The target was UPF0102 protein B5F78_12015 from Bacteroidales, a member of a protein family named without an assigned function; the sequence used may be one domain of it. The binder was a nanobody of 118 residues, and both chains were numbered sequentially from their first residue.

Target sequence: MAEHNDLGKEGEDEAVRYLTEKGYCILHRNWRRGRNELDIIATKDGQLVFVEVKTRRNETYGHAEDAVNDRKIRTLVSLADSYIKKFELDLPARFDVITVIGEKPPFHIEHIENAFLPPIW

Starting nanobody sequence: QVQLVESGGGLVRPGGSLRLSCAASGSISRFLIMGWYRQAPGKQRELVARIPFTGYTDYADSVKGRFTISRDNAKNAVYLQMNSLKPEDTAVYYCNAQSYRNLLQEYWGQGTQVTVSS

Here is the predicted structure of the unmutated complex.
Amino acid sequence: MAEHNDLGKEGEDEAVRYLTEKGYCILHRNWRRGRNELDIIATKDGQLVFVEVKTRRNETYGHAEDAVNDRKIRTLVSLADSYIKKFELDLPARFDVITVIGEKPPFHIEHIENAFLPPIW
Amino acid sequence: QVQLVESGGGLVRPGGSLRLSCAASGSISRFLIMGWYRQAPGKQRELVARIPFTGYTDYADSVKGRFTISRDNAKNAVYLQMNSLKPEDTAVYYCNAQSYRNLLQEYWGQGTQVTVSS
Repeated sequence: MAEHNDLGKEGEDEAVRYLTEKGYCILHRNWRRGRNELDIIATKDGQLVFVEVKTRRNETYGHAEDAVNDRKIRTLVSLADSYIKKFELDLPARFDVITVIGEKPPFHIEHIENAFLPPIW
Repeated sequence: QVQLVESGGGLVRPGGSLRLSCAASGSISRFLIMGWYRQAPGKQRELVARIPFTGYTDYADSVKGRFTISRDNAKNAVYLQMNSLKPEDTAVYYCNAQSYRNLLQEYWGQGTQVTVSS
């Protein structure tokens, strides 16, 4: 849990740099409703892209804390819906996952586009 | 229909400054992203700077620290303050705006010439 702000913050900064370099326009970071948040909200090619950032120290598979459960997905979809409604956006949306690996630059980036789909709407 | 009108271009000596302005006309409430692109003779149009309504600015590496983008959402206007101008900044500068409706419609201005020379 505590790994937490320092590594997570550096990883999120690197994810933003990666996305910007790839042509994404960042709309928000750490957009919150209550105790939950959307890590990165961006747009590219006429789409809204909600990006969940995961960080890991190394490439070993000893990262059971990386498991994504259905409850997390439902939370992210609900937050994304709130964001879309609040700003009156009329764009198709997708959900990506970026995993940032390493403790210091250069980081290794794994970017999964359309990592999960929202419930039918 | 939306029209973007640029102003503020001109001729300036190296090290000088210019401020570009772009205002939108037409019946629109606001843009998701506004920005500036430039095209030098014989080159492709390239991003200079862009600013979404949220204020998270993005700059080309070649202009970081010298150019500042800002926007006025009430006026649907975007500005580019260009300081420490260099001959390689010579180009036609185009205003760009993207609406948040109708699948992110994109609009371009006609361009304004910026010339930096001794």

The site centered on a target strand, Cys25 to His28, with Thr43 on a neighboring strand. Beside them lay the loop residues Gly23, Tyr24, Asp45 and Gly46, the helix residues Thr20, Tyr83 and Phe87, and a loop from Glu88 to Pro92. The surface was therefore largely nonpolar, with acidic groups at Asp45, Glu88 and Asp90. All structures and all changes in binding described here were computed; none was measured. Each variant was compared with the parent, meaning the best design so far, and replaced it only if the calculation favored it.

The first variant carried the mutation Ile33 to Tyr, in CDR1, and was strongly disfavored by the calculation. In the parent, Ile33 packed against target Cys25. With Tyr the model reached no reliable placement, possibly because the larger ring was hard to fit there. The parent was kept.

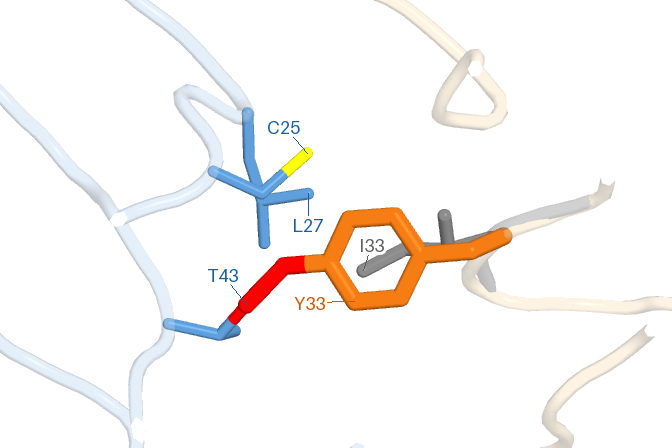
Close-up of Ile33 to Tyr, with the old side chain in gray, the new one in orange and target residues Cys25, Leu27 and Thr43 in blue. Here and below, any dashes link polar atoms that lie close in one sampled model; the discussion ignores those that don't recur across predictions.

Next came Arg50 to Val, in CDR2, and computed binding went down. The Arg side chain had hydrogen-bonded to the backbone of target Gly23 and Tyr24 and packed on Cys25. Val kept only a marginal contact with Cys25; being nonpolar, its side chain could not replace the hydrogen bonds, which probably explains the loss. The parent stayed unchanged.

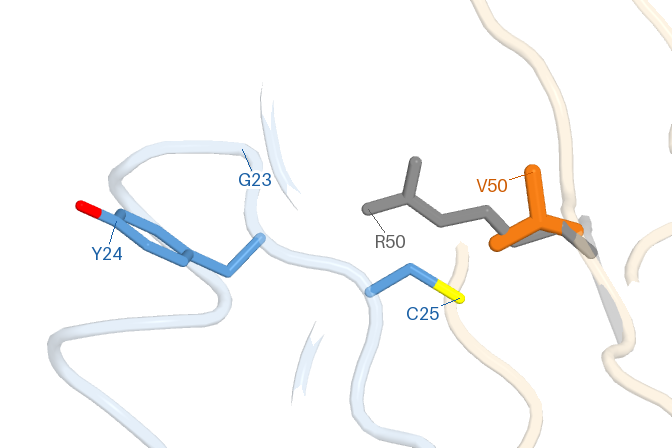
Close-up of Arg50 to Val, with target residues Gly23, Tyr24 and Cys25.

The mutation Tyr56 to Val, also in CDR2, made the nanobody more likely to bind, by the model. Both side chains packed on target Ile26, so the contacts alone did not account for the gain. A compact aliphatic group may simply have suited an aliphatic neighbor better. Val56 was carried forward in the new parent.

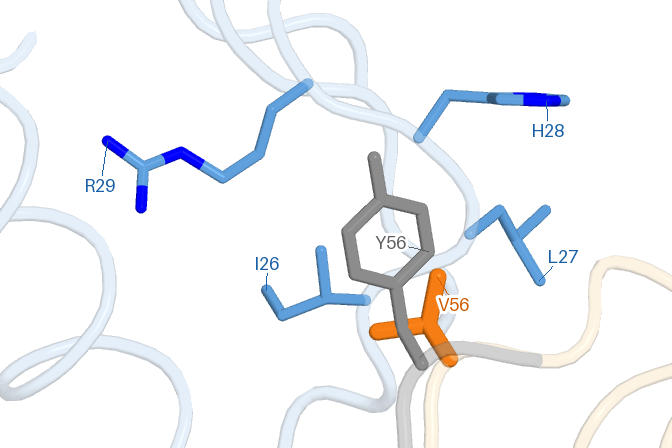
Close-up of Tyr56 to Val, with target residues Ile26, Leu27, His28 and Arg29.

Phe53 to Thr, in CDR2, was expected to hurt binding badly. Phe53 had packed on target Phe87 and Leu89, whereas the Thr variant gave no trustworthy pose. Thr is smaller and lacks an aromatic ring, so it probably offered too little nonpolar surface. The parent was retained.

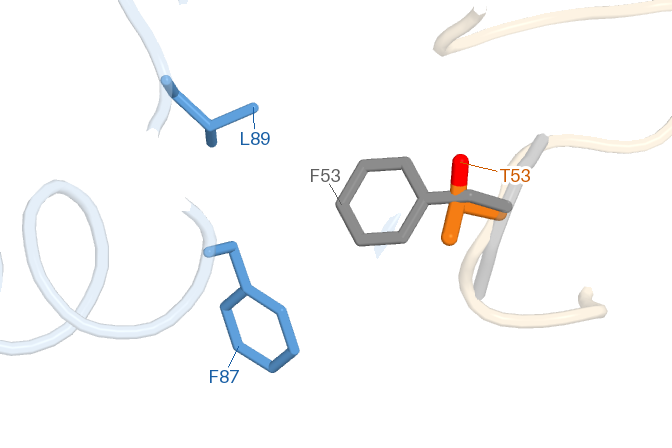
Close-up of Phe53 to Thr, the variant laid onto the parent's pose, with target residues Phe87 and Leu89.

With Leu32 to Tyr, in CDR1, computed binding fell steeply. Leu32 had made only marginal contact with target Leu27, Thr43 and Leu91. Tyr32 looked busier: its side chain hydrogen-bonded to the backbone of Phe87 and Glu88 and packed on Leu89. The whole pose shifted, however, and binder Arg30 lost its hydrogen bond to the Phe87 backbone, while Tyr100 gained packing on Thr43. The bulkier, more polar side chain may have disturbed the arrangement more than its new contacts repaid. Leu32 stayed.

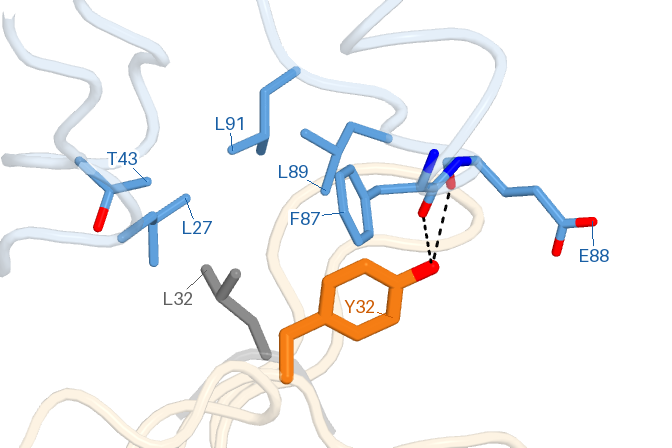
Close-up of Leu32 to Tyr, with target residues Leu27, Thr43, Phe87, Glu88, Leu89 and Leu91.

One variant combined Arg30 to Lys, Phe53 to Leu and Tyr100 to Phe, and was strongly disfavored by the calculation. In the parent, the Arg30 side chain hydrogen-bonded to the Phe87 backbone, Phe53 packed on Phe87 and Leu89, and Tyr100, in CDR3, packed on Leu91. No dependable pose emerged for the triple change, and the result could not be assigned to any one mutation. The parent was unchanged.

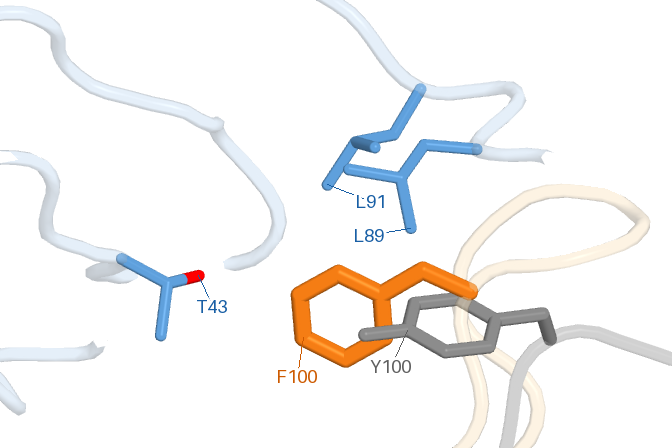
Close-up of Tyr100 to Phe, with target residues Thr43, Leu89 and Leu91.

Pro52 to Ile, in CDR2, was far less likely to bind, by the model. Pro52 had packed on target Cys25 and Leu27. Ile is also nonpolar, so polarity was not the issue; loss of the rigid proline ring may have mattered, but with no credible pose for the variant this remained open. Pro52 was kept.

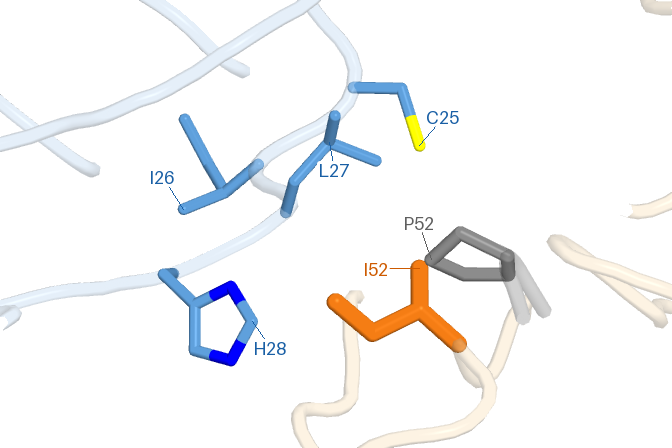
Close-up of Pro52 to Ile, with target residues Cys25, Ile26, Leu27 and His28.

Tyr100 to Lys, in CDR3, was favored by the calculation. Tyr100 had packed on target Leu91. Lys100 packed on Leu89 instead, and its backbone paired with that of Asp90, although Arg30 gave up its hydrogen bond to the Phe87 backbone. A positive charge near acidic Glu88 and Asp90 was a plausible source of the gain. Lys100 joined Val56 in the new parent.

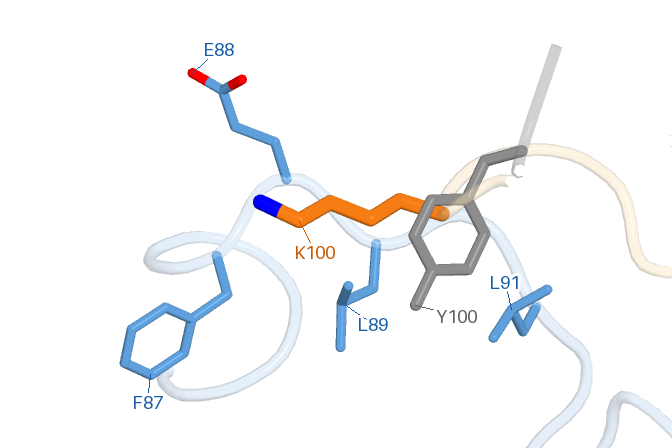
Close-up of Tyr100 to Lys, with target residues Phe87, Glu88, Leu89 and Leu91.

Ile33 to Thr, Pro52 to Lys and Phe53 to Pro were then made together, and computed binding dropped heavily. The parent residues had packed on Cys25, on Cys25 and Leu27, and on Phe87, respectively. The model could not place the variant with confidence. Three nonpolar contacts were altered at once, so their separate effects remained unknown. The parent was retained.

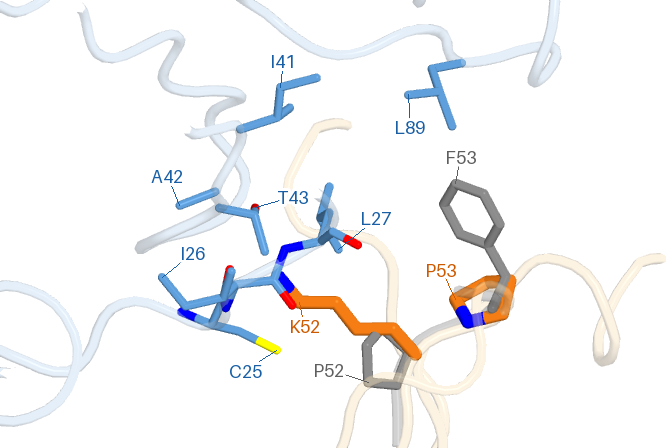
Close-up of Pro52 to Lys and Phe53 to Pro, the variant laid onto the parent's pose, with target residues Cys25, Ile26, Leu27, Ile41, Ala42, Thr43 and Leu89.

Another triple variant, Phe53 to His, Thr54 to Arg and Leu103 to Asp, was expected to hurt binding severely. Phe53 had packed on Phe87; the Thr54 side chain had hydrogen-bonded to the Leu27 backbone and packed on Leu27 and His28; Leu103 had no lasting target contact. The variant's pose was unreliable, and the mutations could not be separated. The parent stood.

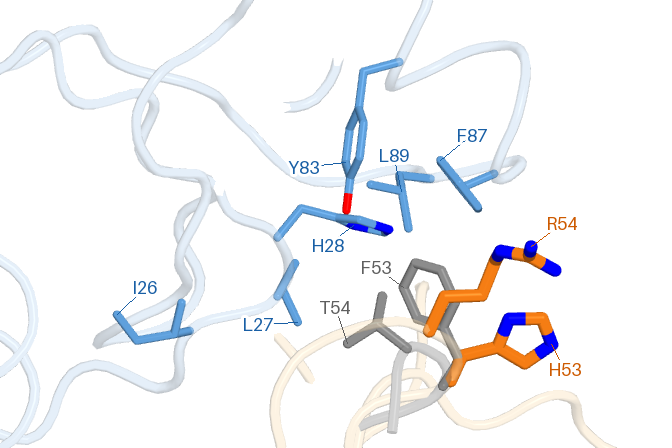
Close-up of Thr54 to Arg and Phe53 to His, with target residues Ile26, Leu27, His28, Tyr83, Phe87 and Leu89.

Thr54 to Asn alone, in CDR2, was also strongly disfavored by the calculation. Asn54 formed a hydrogen bond to target His28 and packed on it, and binder Phe53 reached His28 too, but the hydrogen bond to the Leu27 backbone and the packing on Leu27 were gone. The larger Asn probably fitted less well beside Leu27. Thr54 was kept.

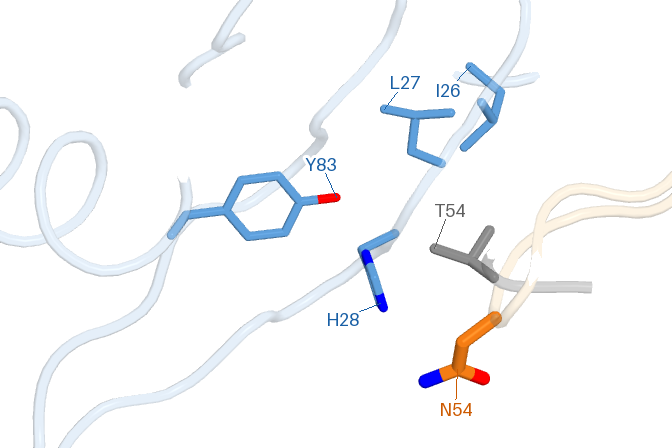
Close-up of Thr54 to Asn, with target residues Ile26, Leu27, His28 and Tyr83.

The combination of Ile33 to Leu, Arg101 to Lys and Leu103 to Asn raised computed binding. Leu33 kept the packing on Cys25. In CDR3, Lys101 packed on Asp90, where Arg101 had only grazed Glu88, Asp90 and Leu91, and Asn103 packed on Pro92, where Leu103 had held no steady contact. The added CDR3 contacts may have contributed, but no single mutation could be credited. All three were carried into the new parent.

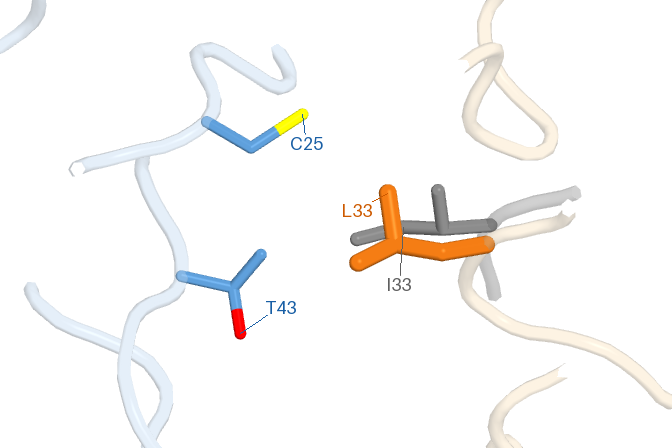
Close-up of Ile33 to Leu, with target residues Cys25 and Thr43.

Phe53 to Ser was less likely to bind, by the model. Phe53 had packed on Phe87 and Leu89; Ser53 held no lasting contact. Thr54 gained packing on Phe87, Val56 a backbone pairing with Leu27, and Leu104 packing on Thr43, while Leu32 lost Thr43 and Leu91 and Arg50 lost its hydrogen bond to the Gly23 backbone. A small polar side chain probably could not replace the aromatic surface. Phe53 remained.

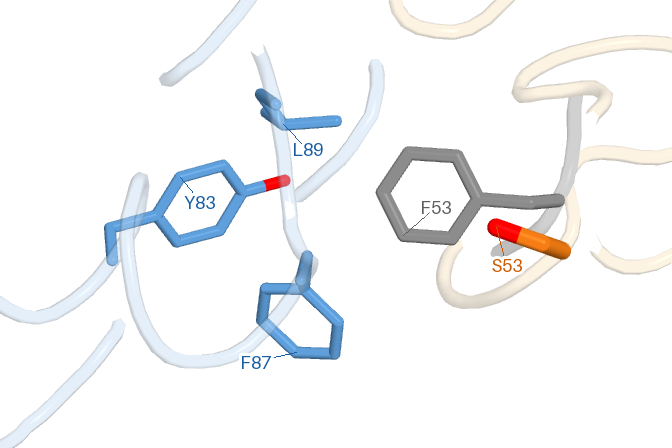
Close-up of Phe53 to Ser, with target residues Tyr83, Phe87 and Leu89.

Leu32 to Lys, Asp58 to Pro and Lys100 to Arg, tested together, sent computed binding down sharply. Leu32 had packed on Leu27, Thr43 and Leu91, Asp58 had made slight contact with Thr20 and Tyr24, and Lys100 had hydrogen-bonded to the Phe87 backbone, packed on Leu89 and paired with the Asp90 backbone. No pose could be trusted. Lys100 to Arg preserved the charge, so charge at that position did not explain the failure. The parent was unchanged.

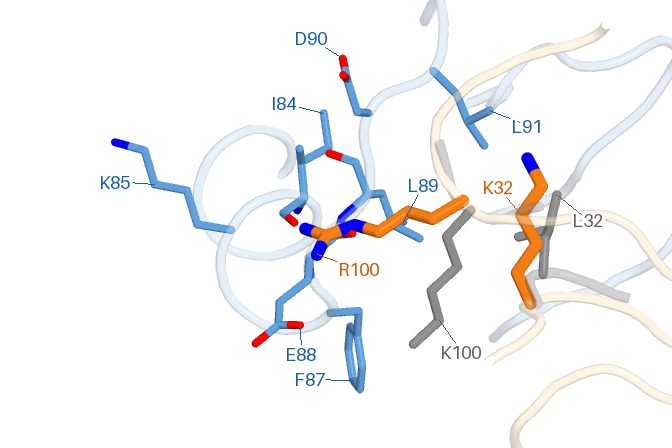
Close-up of Lys100 to Arg and Leu32 to Lys, the variant laid onto the parent's pose, with target residues Ile84, Lys85, Phe87, Glu88, Leu89, Asp90 and Leu91.

The variant with Leu33 to Trp, Val56 to Gly and Asn103 to Arg was disfavored by the calculation. Arg103 kept Pro92, added packing on Gly46 and hydrogen-bonded to the Asp45 backbone. Yet Trp33 lost Cys25 and only brushed Thr43, and Gly56 lost Ile26. Elsewhere, Phe53 gained Leu27, and Lys101 exchanged Asp90 for Glu88. The lost nonpolar packing may have outweighed the gains, though the mutations were not isolated. The parent was kept.

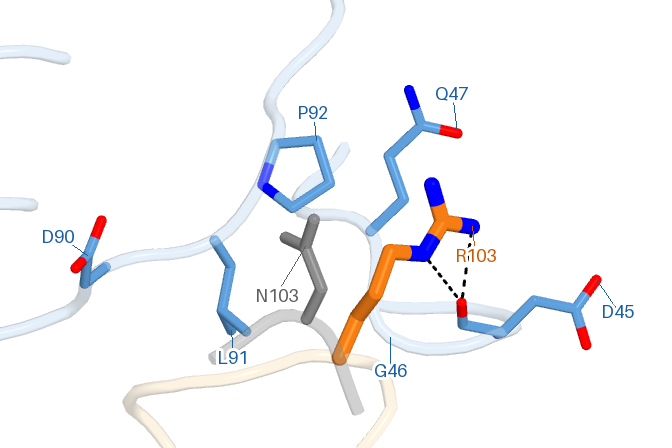
Close-up of Asn103 to Arg, with target residues Asp45, Gly46, Gln47, Asp90, Leu91 and Pro92.

Arg50 to Gly was expected to hurt binding. Arg50 had hydrogen-bonded to the Gly23 backbone; Gly, without a side chain, could not. New packing by Phe53 on Leu27 and by Leu104 on Thr43 and Leu91 did not compensate in the calculation, and Leu32 lost Leu91. Arg50 stayed.

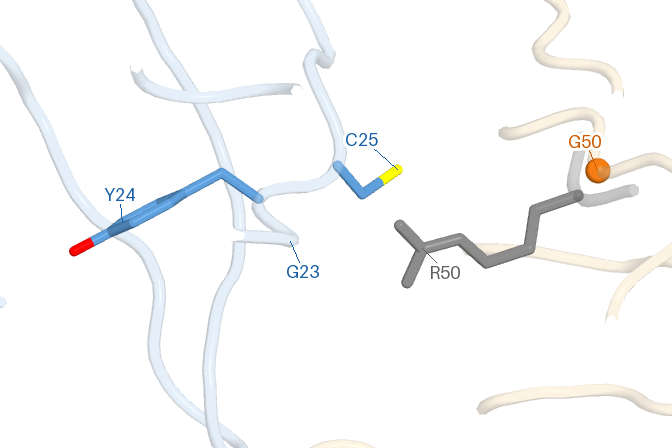
Close-up of Arg50 to Gly, with target residues Gly23, Tyr24 and Cys25.

Phe53 to Leu, Thr54 to Ile and Leu104 to Asp together were much less likely to bind, by the model. Phe53 had packed on Phe87 and Leu89, Thr54 had engaged Leu27 and His28, and Leu104 had made slight contact with Asp45 and Gly46. The variant had no dependable pose, and its mutations could not be told apart. The parent was retained.

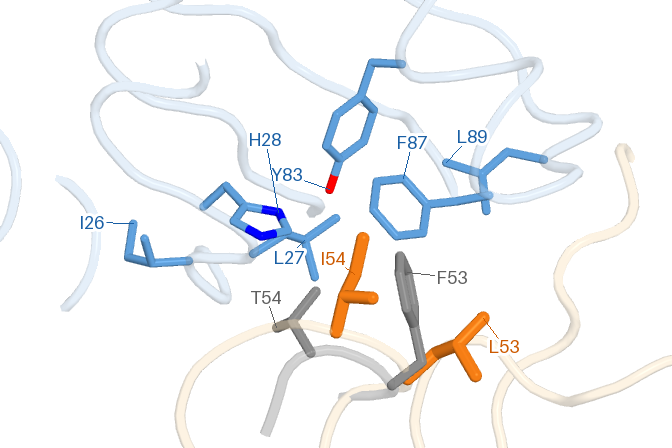
Close-up of Thr54 to Ile and Phe53 to Leu, with target residues Ile26, Leu27, His28, Tyr83, Phe87 and Leu89.

Lys100 to Glu caused a large drop in computed binding. Glu100 packed on Leu89 and Leu91 but lost the hydrogen bond to the Phe87 backbone and the pairing with the Asp90 backbone. Leu32 lost Leu27 and Leu91, and Lys101 lost Asp90, despite new hydrogen bonds from Arg30 to the Phe87 backbone and from Arg50 to the Tyr24 backbone. Negative charge near Glu88 and Asp90 was probably unfavorable. Lys100 stayed.

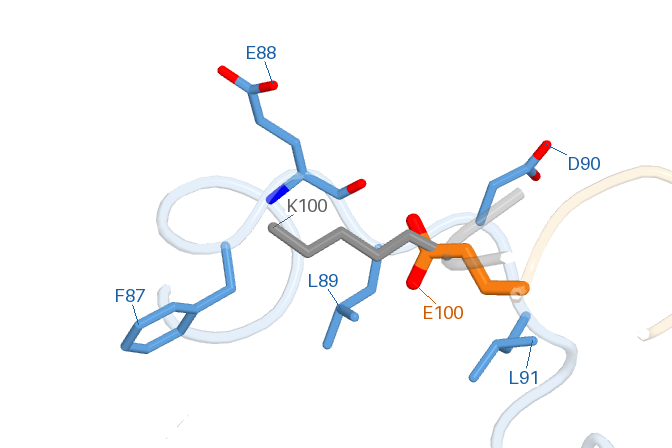
Close-up of Lys100 to Glu, with target residues Phe87, Glu88, Leu89, Asp90 and Leu91.

The best design overall was therefore the parent carrying Leu33, Val56, Lys100, Lys101 and Asn103, which the calculation favored strongly over the starting nanobody.

Final nanobody sequence: QVQLVESGGGLVRPGGSLRLSCAASGSISRFLLMGWYRQAPGKQRELVARIPFTGVTDYADSVKGRFTISRDNAKNAVYLQMNSLKPEDTAVYYCNAQSKKNNLQEYWGQGTQVTVSS

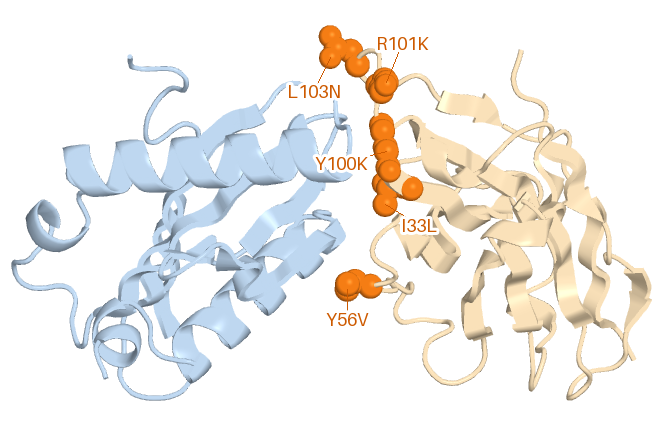
The whole final complex, with the target in pale blue, the binder in pale orange and the side chains that differ from the start as orange spheres.

In sum, the predictions favored a binder that laid nonpolar side chains along the Cys25 to His28 strand and a positively charged CDR3 beside Glu88 and Asp90. Position 53 called for Phe against Phe87 and Leu89; Thr and Ser were each disfavored alone. Position 54 called for Thr, since even Asn was costly, and position 52 for Pro, since Ile was not tolerated. Arg50 was worth keeping for its hydrogen bonds to the loop backbone. An aliphatic residue suited position 33, where Tyr was disfavored alone, and Val suited position 56. Leu was preferred over Tyr at position 32. At position 100, Lys was favored and Glu was to be avoided; Arg remained unresolved because it was tested only in combination. Lys101 and Asn103 looked useful, but their separate contributions were never isolated. New contacts alone were a poor guide: several variants gained them and were still predicted to bind less well.